User: The target is the PTS system lactose-specific EIIA component.

Target sequence: MNREEMTLLGFEIVAYAGDARSKLLEALKAAENGDFAKADSLVVEAGSCIAEAHSSQTGMLAREASGEELPYSVTMMHGQDHLMTTILLKDVIHHLIELYKRGAK

Starting antibody Fv: VH: QVQLQQSGPRLVRPSQTLSLTCAISGDSVSNFLVFWNWIRQSPSRGLEWLGYTAFSGGEYNDYAVSVKSRITVNPDTSRNQFTLQLNSVTPEDTALYYCARRKSSFPLDYWGQGTLVTVSS VL: QSALTQPASVSGSPGQSITISCTGTSSEIGPHNRVSWYQQHPDKAPKVLLYYVKFRASGVSSRFSGSKSGNTASLTISGLQAEDQADYHCSSLLEYNRSVFGGGTKLTVL

This is the structural model for those sequences.
């Protein structure tokens, strides 16, 4: 694998993580408006996006473990940062939605 | 609302270059994580992805292996459009050509109207 | 080469359910959920039905559903209607943001 290929994989992870983040933010907006069924559905969609980014990351870990030397890419680091911050948002999202549910009652 | 408007000749002679243009309104060809694609369709092959141009801090392009030696997809930021150039065409390149947008990891959500290109002597 | 495999045609009567398959290699479908489905009526561009295997695009009827098992994705149309008569295409988003399409399936409503 060369640096250009690693950069394209980083770009891919940024795309999946960004899409997940957008769905999570949309879920919060739906919860704010009282549409909790929509909020829950959007969180499920975000989980699918995160799973695709994780799959790309796991694939790279498997290649490294098999002895392939992986090149350094700033875009890949950026993709990992996007993925990690998005995972954090997903971990917290249920608490934020619950707060909106309690406020509606 | 995003709209894609195609233009270009509908008849091309063998060995010449097929050139098509896709003009974009409601979006920008240089937007981050937006992929501007060319796809063609024929009765024998169905839909066939050809390539894209995209931006992420710089311009990125990629092409289907089957046409990689003959194809170029170029953005034109000043006119907010992108082009397909397919060199050395044969009658096998006769197809209905579409431009289409893919945002991020989502599917192709906006398509041009299609241009039927016939390659014939 | 590298096209996803779909049946060339399927048919059904109004009210029935039909399923269209889409099979690829493990790198094309496999454990990844990057499969989309498009509906195309005559003389029209394709229109998104499903993405990420099973999520419906905005405005798409719940009669359309998707699933995946192994290297095969499936589109199911329940309560078949005359307006469902169209071509159906699956696609997968591959590494490096490349796309691959199936050969297409012509659905005839009898």
């Amino acid at each position: 694998m060369n640096r250009e290929e690693m950069t394209l994989l980083g770009f891919e992870i940024v795309a999946y993580a960004g899409d997940a983040r957008s769905k999570l933010l949309e879920a919060l907006k739906a919860a704010e408006n009282g549409d909790f069924a929509k909020a829950d559905s959007l969180v499920v969609e975000a989980g699918s996006c995160i799973a695709e980014a994780h799959s790309s990351q796991t694939g790279m870990l498997a290649r490294e473990a098999s002895g392939e030397e992986l090149p350094y890419s700033v875009t890949m680091m950026h993709g990992q940062d996007h993925l990690m911050t998005t995972i954090l948002l997903k971990d917290v999202i249920h608490h934020l939605i619950e707060l909106y549910k309690r406020g509606a009652k | 609302q995003v709209q894609l408007q195609q233009s270009g000749p509908r008849l091309v002679r063998p060995s010449q270059t097929l050139s098509l243009t896709c003009a974009i309104s409601g979006d920008s060809v240089s937007n981050f994580l937006v992929f501007w694609n060319w796809i063609r369709q024929s009765p024998s092959r169905g839909l066939e992805w050809l390539g894209y141009t995209a931006f992420s801090g710089g311009e990125y392009n990629d092409y289907a292996v089957s046409v990689k030696s003959r194809i170029t997809v170029n953005p034109d930021t000043s006119r907010n459009q992108f082009t397909l150039q397919l060199n050395s065409v044969t009658p096998e390149d006769t197809a209905l050509y579409y431009c289409a947008r893919r945002k991020s990891s989502f599917p192709l959500d906006y398509w041009g109207q299609g241009t039927l290109v016939t390659v014939s002597s | 080469q590298s096209a996803l495999t779909q049946p060339a045609s399927v048919s059904g009567s109004p009210g029935q359910s039909i399923t269209i398959s889409c099979t690829g290699t493990s790198s094309e479908i496999g454990p990844h959920n990057r499969v989309s489905w498009y509906q195309q009526h005559p003389d029209k561009a394709p229109k998104v039905l499903l993405y990420y295997v099973k999520f419906r695009a905005s405005g798409v009827s719940s009669r359309f559903s998707g699933s995946k098992s192994g290297n095969t994705a499936s589109l199911t149309i329940s309560g078949l209607q005359a307006e469902d008569q169209a071509d159906y295409h699956c696609s997968s988003l591959l590494e490096y943001n490349r796309s691959v399409f199936g050969g297409g399936t012509k659905l005839t409503v009898l």

All structures and binding changes here are computed from modelled interfaces, not measured.

With the heavy (HC) and light (LC) chains each numbered sequentially, what do HC F106G and LC N97F do together?

Expert: Predicted affinity increases greatly, and the pair becomes the baseline. LC Asn97 in CDR-L3 only grazes target Leu8, whereas phenylalanine lies against target Phe11, Glu12 and Ala15. In CDR-H3, glycine gives up HC Phe106's packing against target Asp19 and Lys23. Covering a partly hydrophobic helix face plausibly outweighs that loss, though neither mutation is tested alone.

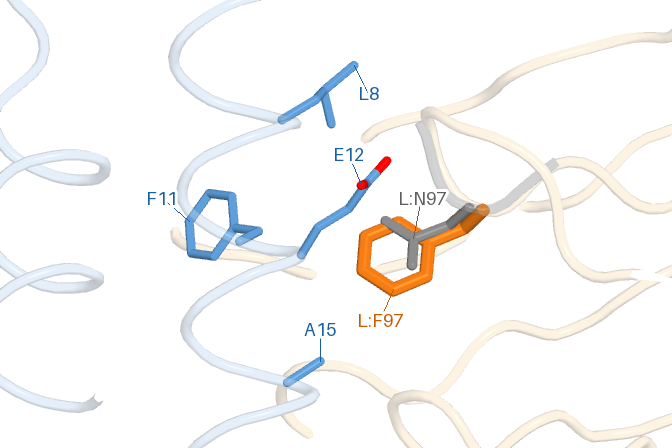
LC N97F is shown with the old side chain gray, the new one orange, and target Leu8, Phe11, Glu12 and Ala15 blue. Only one of the repeated predictions is pictured each time, with dashes for its possible hydrogen bonds; the text follows the consensus of the predictions, so the two can differ.

User: What about LC N33R in CDR-L1?

Expert: It is predicted to weaken binding sharply. LC Asn33 hydrogen-bonds through its backbone to target Glu52. Arginine might seem suited to an acidic neighbor, but the variant has no reliably modelled binding mode. Perhaps the loop needs asparagine to hold its shape.

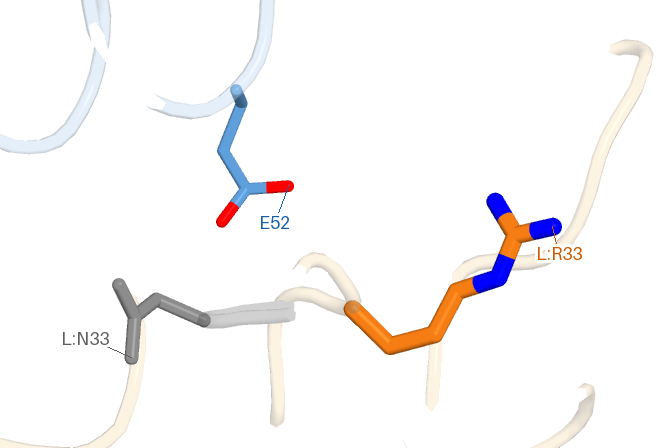
LC N33R is overlaid on the baseline pose beside target Glu52.

User: How does LC F97K fare?

Expert: Predicted affinity decreases steeply, so LC Phe97 stays. Its ring covers target Phe11, Glu12 and Ala15, while with lysine the antibody cannot be placed with confidence. The patch appears to prefer a hydrophobic ring to a charged partner for Glu12.

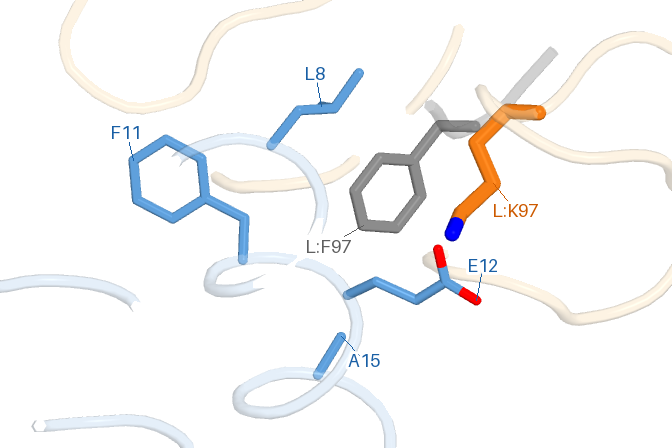
LC F97K appears with target Leu8, Phe11, Glu12 and Ala15.

User: And LC F55Y in CDR-L2?

Expert: This step is predicted to weaken binding greatly. LC Phe55 rests on target Val44, Glu45 and Ser48. The added hydroxyl may be hard to accommodate there, but the variant's pose is too uncertain to show a cause.

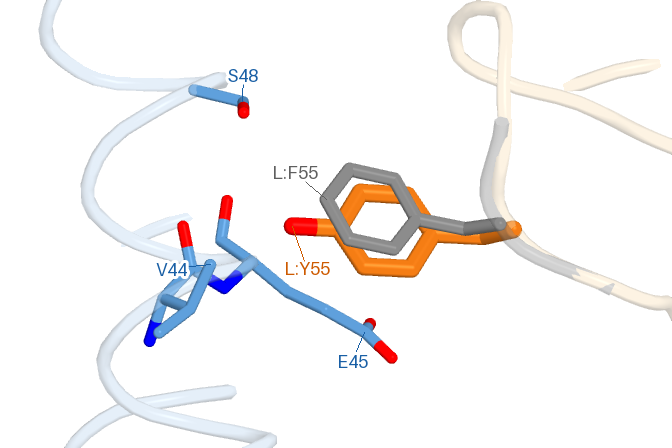
LC F55Y is superimposed on the baseline pose near target Val44, Glu45 and Ser48.

User: What happens with HC S56L in CDR-H2?

Expert: Predicted affinity increases, and the mutation joins the baseline. Serine and leucine both contact target Phe11, but leucine probably offers that ring more nonpolar surface.

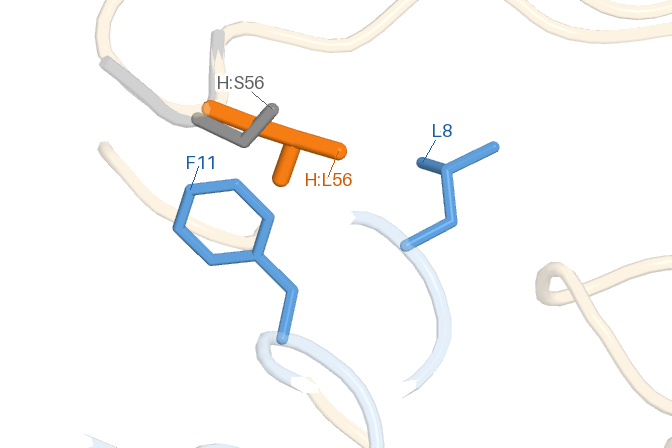
HC S56L is drawn with target Leu8 and Phe11.

User: What does HC G106Y do?

Expert: Predicted affinity is about unchanged, so glycine stays. It scarcely reaches target Asp19, while tyrosine packs against Asp19 and Lys23 as the starting phenylalanine does. A ring against these charged residues seems to add little.

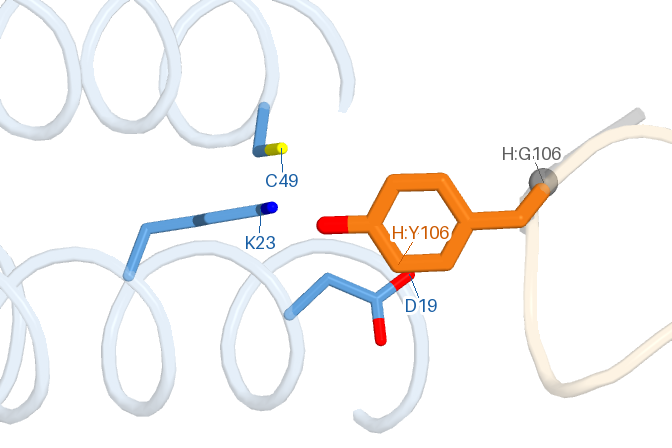
HC G106Y is shown with target Asp19, Lys23 and Cys49.

User: How about LC L93F in CDR-L3?

Expert: It is predicted to strengthen binding and is carried forward. Leucine only brushes target Tyr16, whereas phenylalanine settles against it, a possible benefit of pairing aromatic rings. Other contacts shift too: HC Ser105 gains target Ala15, and LC Arg34 loses its packing against target Tyr16 and Glu52.

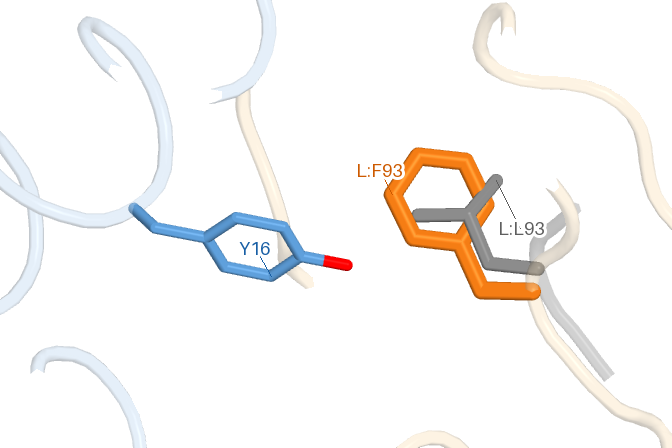
LC L93F appears beside target Tyr16.

User: What follows from combining HC Y60F and LC R34G?

Expert: Predicted affinity decreases, and neither is kept. Either ring at HC position 60 contacts target Glu4 and Leu8. In CDR-L1, glycine removes LC Arg34's salt bridge to target Glu52, and LC Asn33 loses its hydrogen bond to the same residue. A new bond from LC His32 to target Ser55 apparently cannot compensate, although the missing tyrosine hydroxyl may also matter.

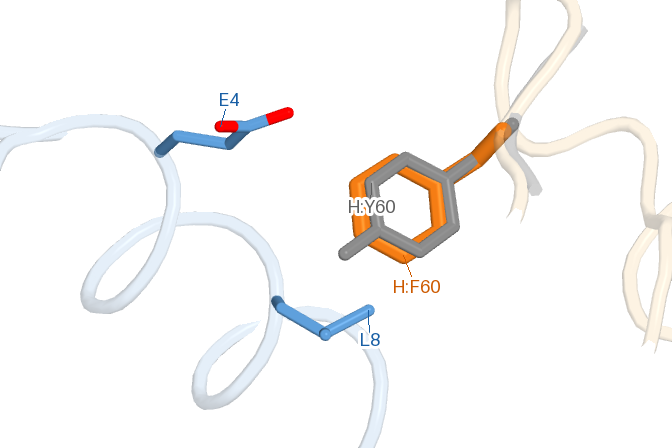
HC Y60F is drawn with target Glu4 and Leu8.

User: And HC S105R in CDR-H3?

Expert: Binding is predicted to weaken. HC Ser105 hydrogen-bonds to target Asp19 through both backbone and side chain. Arginine keeps the backbone bond and adds a salt bridge to target Glu12 and a hydrogen bond to Tyr16, but loses the side-chain bond to Asp19. The small hydroxyl's fit seems worth more than those additions.

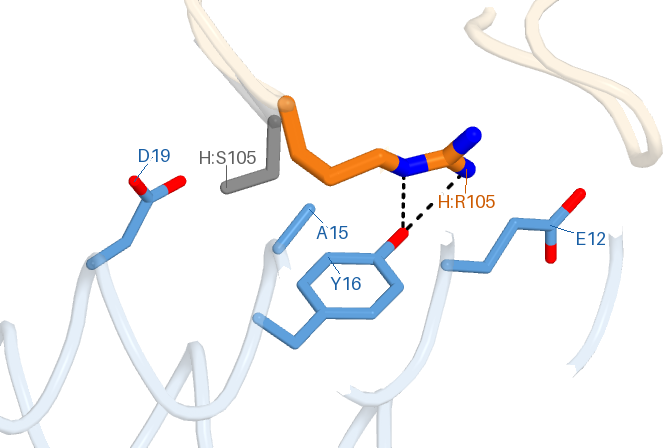
HC S105R is shown among target Glu12, Ala15, Tyr16 and Asp19.

User: What is the effect of LC P31D?

Expert: Predicted affinity holds roughly steady, and proline stays. It has no lasting target contact, and aspartate only skims target Ser55, consistent with a position at the rim of the interface.

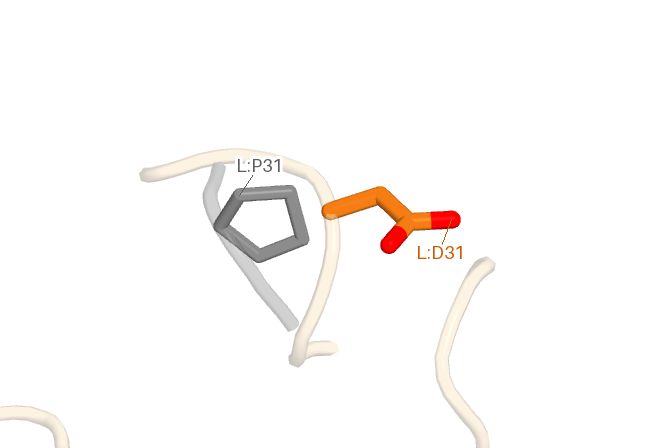
LC P31D is shown with no target residue close enough to draw.

User: What about HC L56Y together with HC Y60F?

Expert: There is a large decrease in predicted affinity. Tyrosine at HC position 56 meets target Phe11 as leucine does, while HC Phe60 keeps target Leu8 but loses Glu4. These modest contact changes do not explain so large a drop. Tyrosine may be too bulky or polar beside Phe11, but the two effects cannot be separated.

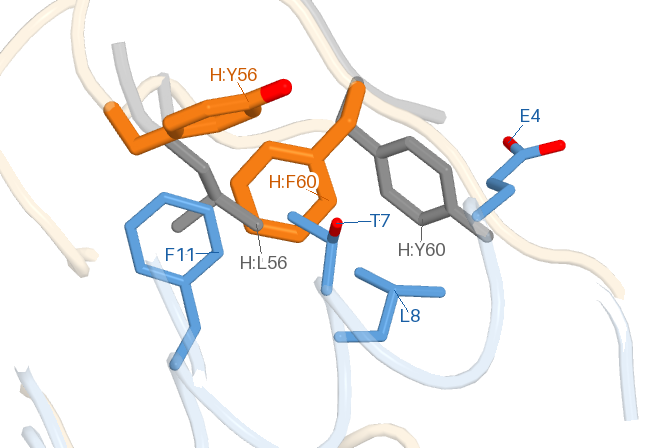
HC L56Y and Y60F appear with target Glu4, Thr7, Leu8 and Phe11.

User: How does LC H32K compare with the baseline?

Expert: Predicted binding is much the same, so it is not adopted. This CDR-L1 histidine lightly touches target Glu52 and Ser55. Lysine merely grazes Glu52 and forms no salt bridge despite its charge.

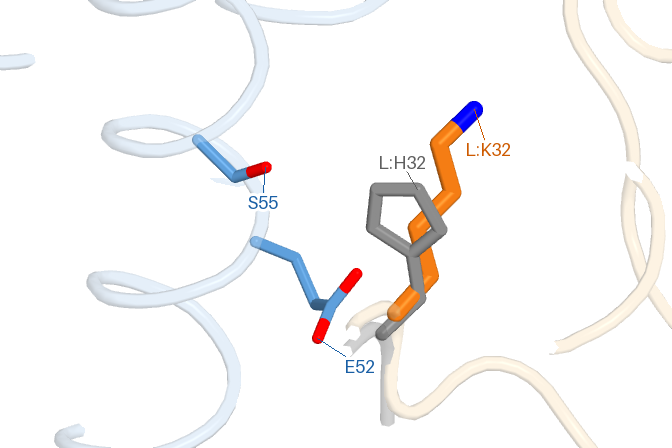
LC H32K is drawn near target Glu52 and Ser55.

User: And HC S105T?

Expert: Predicted affinity hardly moves, and serine remains. Threonine preserves the backbone and side-chain hydrogen bonds to target Asp19, along with packing against Ala15 and Tyr16. Set beside the arginine result, this suggests that a small hydroxyl-bearing residue suits the position.

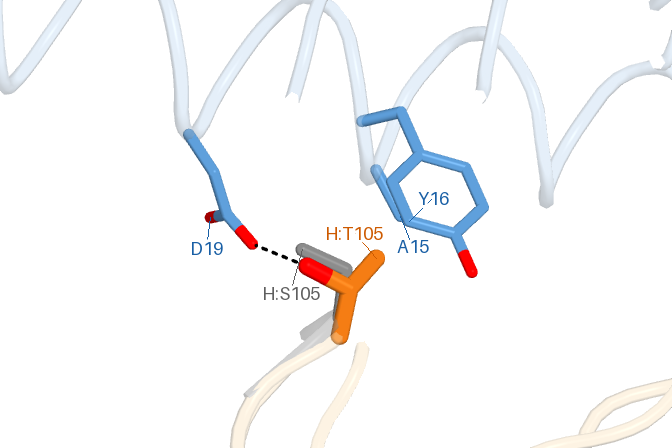
HC S105T is shown with target Ala15, Tyr16 and Asp19.

User: What does LC F93N do?

Expert: It leaves predicted affinity about level, so phenylalanine stays. Asparagine largely loses contact with target Tyr16, but LC Arg34 now lies against that ring and forms a salt bridge to target Glu12. This may compensate, and it cautions against attributing the L93F gain to aromatic packing alone.

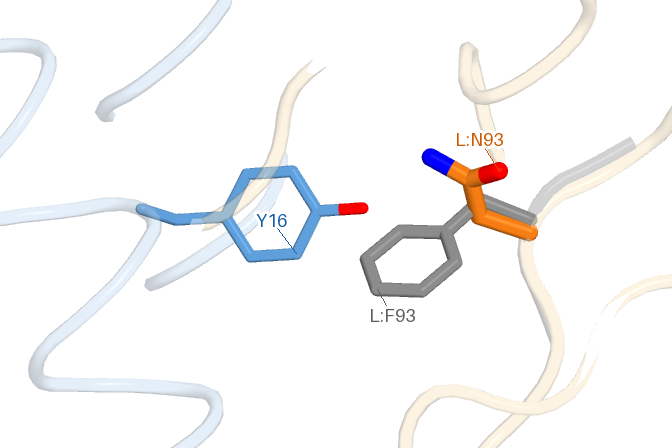
LC F93N appears next to target Tyr16.

User: How do LC F93H and LC Y96F fare as a pair?

Expert: No clear change in binding is predicted, and the baseline stands. Histidine makes little contact with target Tyr16, and LC Arg34 again picks up Tyr16 and Glu12. LC Phe96 retains tyrosine's packing against target Glu5, Leu8 and Leu9 but lacks its backbone hydrogen bond to Glu12. The hydroxyl seems dispensable, at least in this combination.

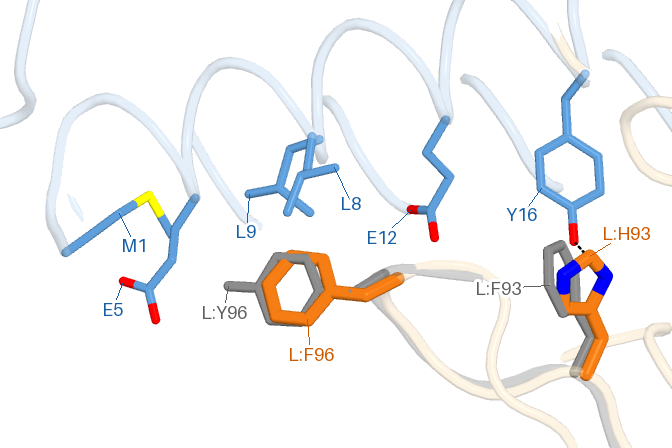
LC Y96F and F93H are drawn with target Met1, Glu5, Leu8, Leu9, Glu12 and Tyr16.

User: What about LC Y52V with LC F55R, both in CDR-L2?

Expert: Together they are predicted to weaken binding. LC Tyr52 spans target Tyr16, Ser48 and Cys49, whereas valine just reaches Ser48. LC Arg55 forms a salt bridge to target Glu45 but gives up phenylalanine's contacts with Val44 and Ser48, and LC Tyr51 loses its hydrogen bond to Glu45. The charge pair probably cannot replace broad aromatic coverage, though each mutation's share is unknown.

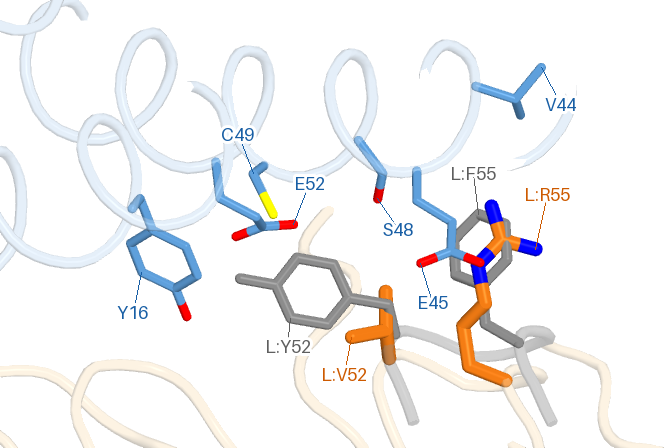
LC F55R and Y52V are shown with target Tyr16, Val44, Glu45, Ser48, Cys49 and Glu52.

User: What happens with HC S104V in CDR-H3?

Expert: Predicted affinity decreases. HC Ser104 hydrogen-bonds to target Asp19 and the backbone of Ala15. Valine touches both residues but has no hydroxyl, likely leaving their polar groups less well satisfied.

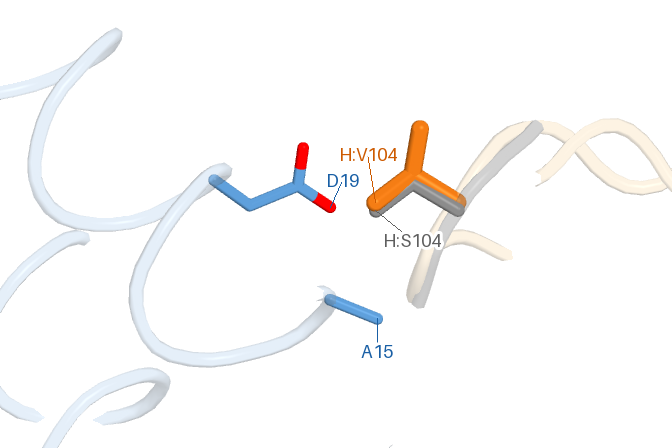
HC S104V appears with target Ala15 and Asp19.

User: Which design ranks highest overall?

Expert: The baseline carrying HC S56L, HC F106G, LC L93F and LC N97F does. Its predicted affinity is far above the starting design's, and its interface is modelled with confidence.

Its sequence: VH: QVQLQQSGPRLVRPSQTLSLTCAISGDSVSNFLVFWNWIRQSPSRGLEWLGYTAFLGGEYNDYAVSVKSRITVNPDTSRNQFTLQLNSVTPEDTALYYCARRKSSGPLDYWGQGTLVTVSS VL: QSALTQPASVSGSPGQSITISCTGTSSEIGPHNRVSWYQQHPDKAPKVLLYYVKFRASGVSSRFSGSKSGNTASLTISGLQAEDQADYHCSSFLEYFRSVFGGGTKLTVL

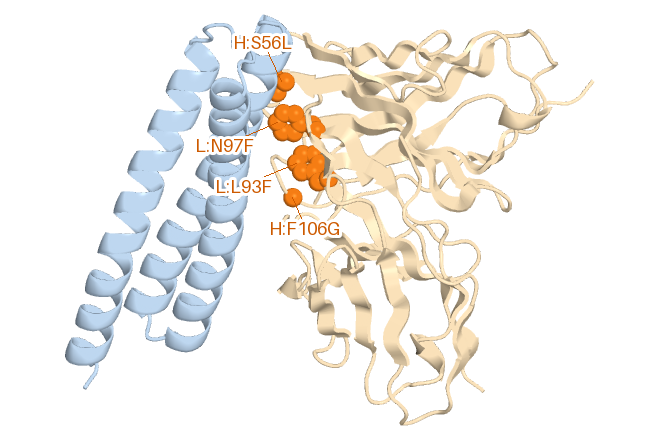
The whole complex is shown with the target pale blue, the binder pale orange and side chains that differ from the start as orange spheres.

User: What does this target want from a binder?

Expert: The predictions favor hydrophobic cover over target Leu8, Phe11 and Ala15, with phenylalanine at LC 97, leucine at HC 56, and aromatic rings at HC 60 and LC 96. At target Asp19 they favor small hydrogen-bonding side chains: serine at HC 104, and serine or threonine at HC 105. Along the target helix from Val44 to Glu52, they favor keeping the rings of LC Tyr52 and Phe55 and the polar contacts of LC Asn33 and Arg34, though the evidence for Tyr52 and Arg34 comes from paired mutations.

LC 31, LC 32 and HC 106 tolerate the replacements tried. At LC 93, phenylalanine outranks leucine, but asparagine does about as well as phenylalanine.

The predictions argue against lysine at LC 97, arginine at LC 33 or HC 105, tyrosine at LC 55, valine at HC 104, and HC L56Y paired with Y60F. Although the site is rich in acidic residues, no step that adds a positive side chain increases predicted affinity, so local fit appears to matter more than opposite charge.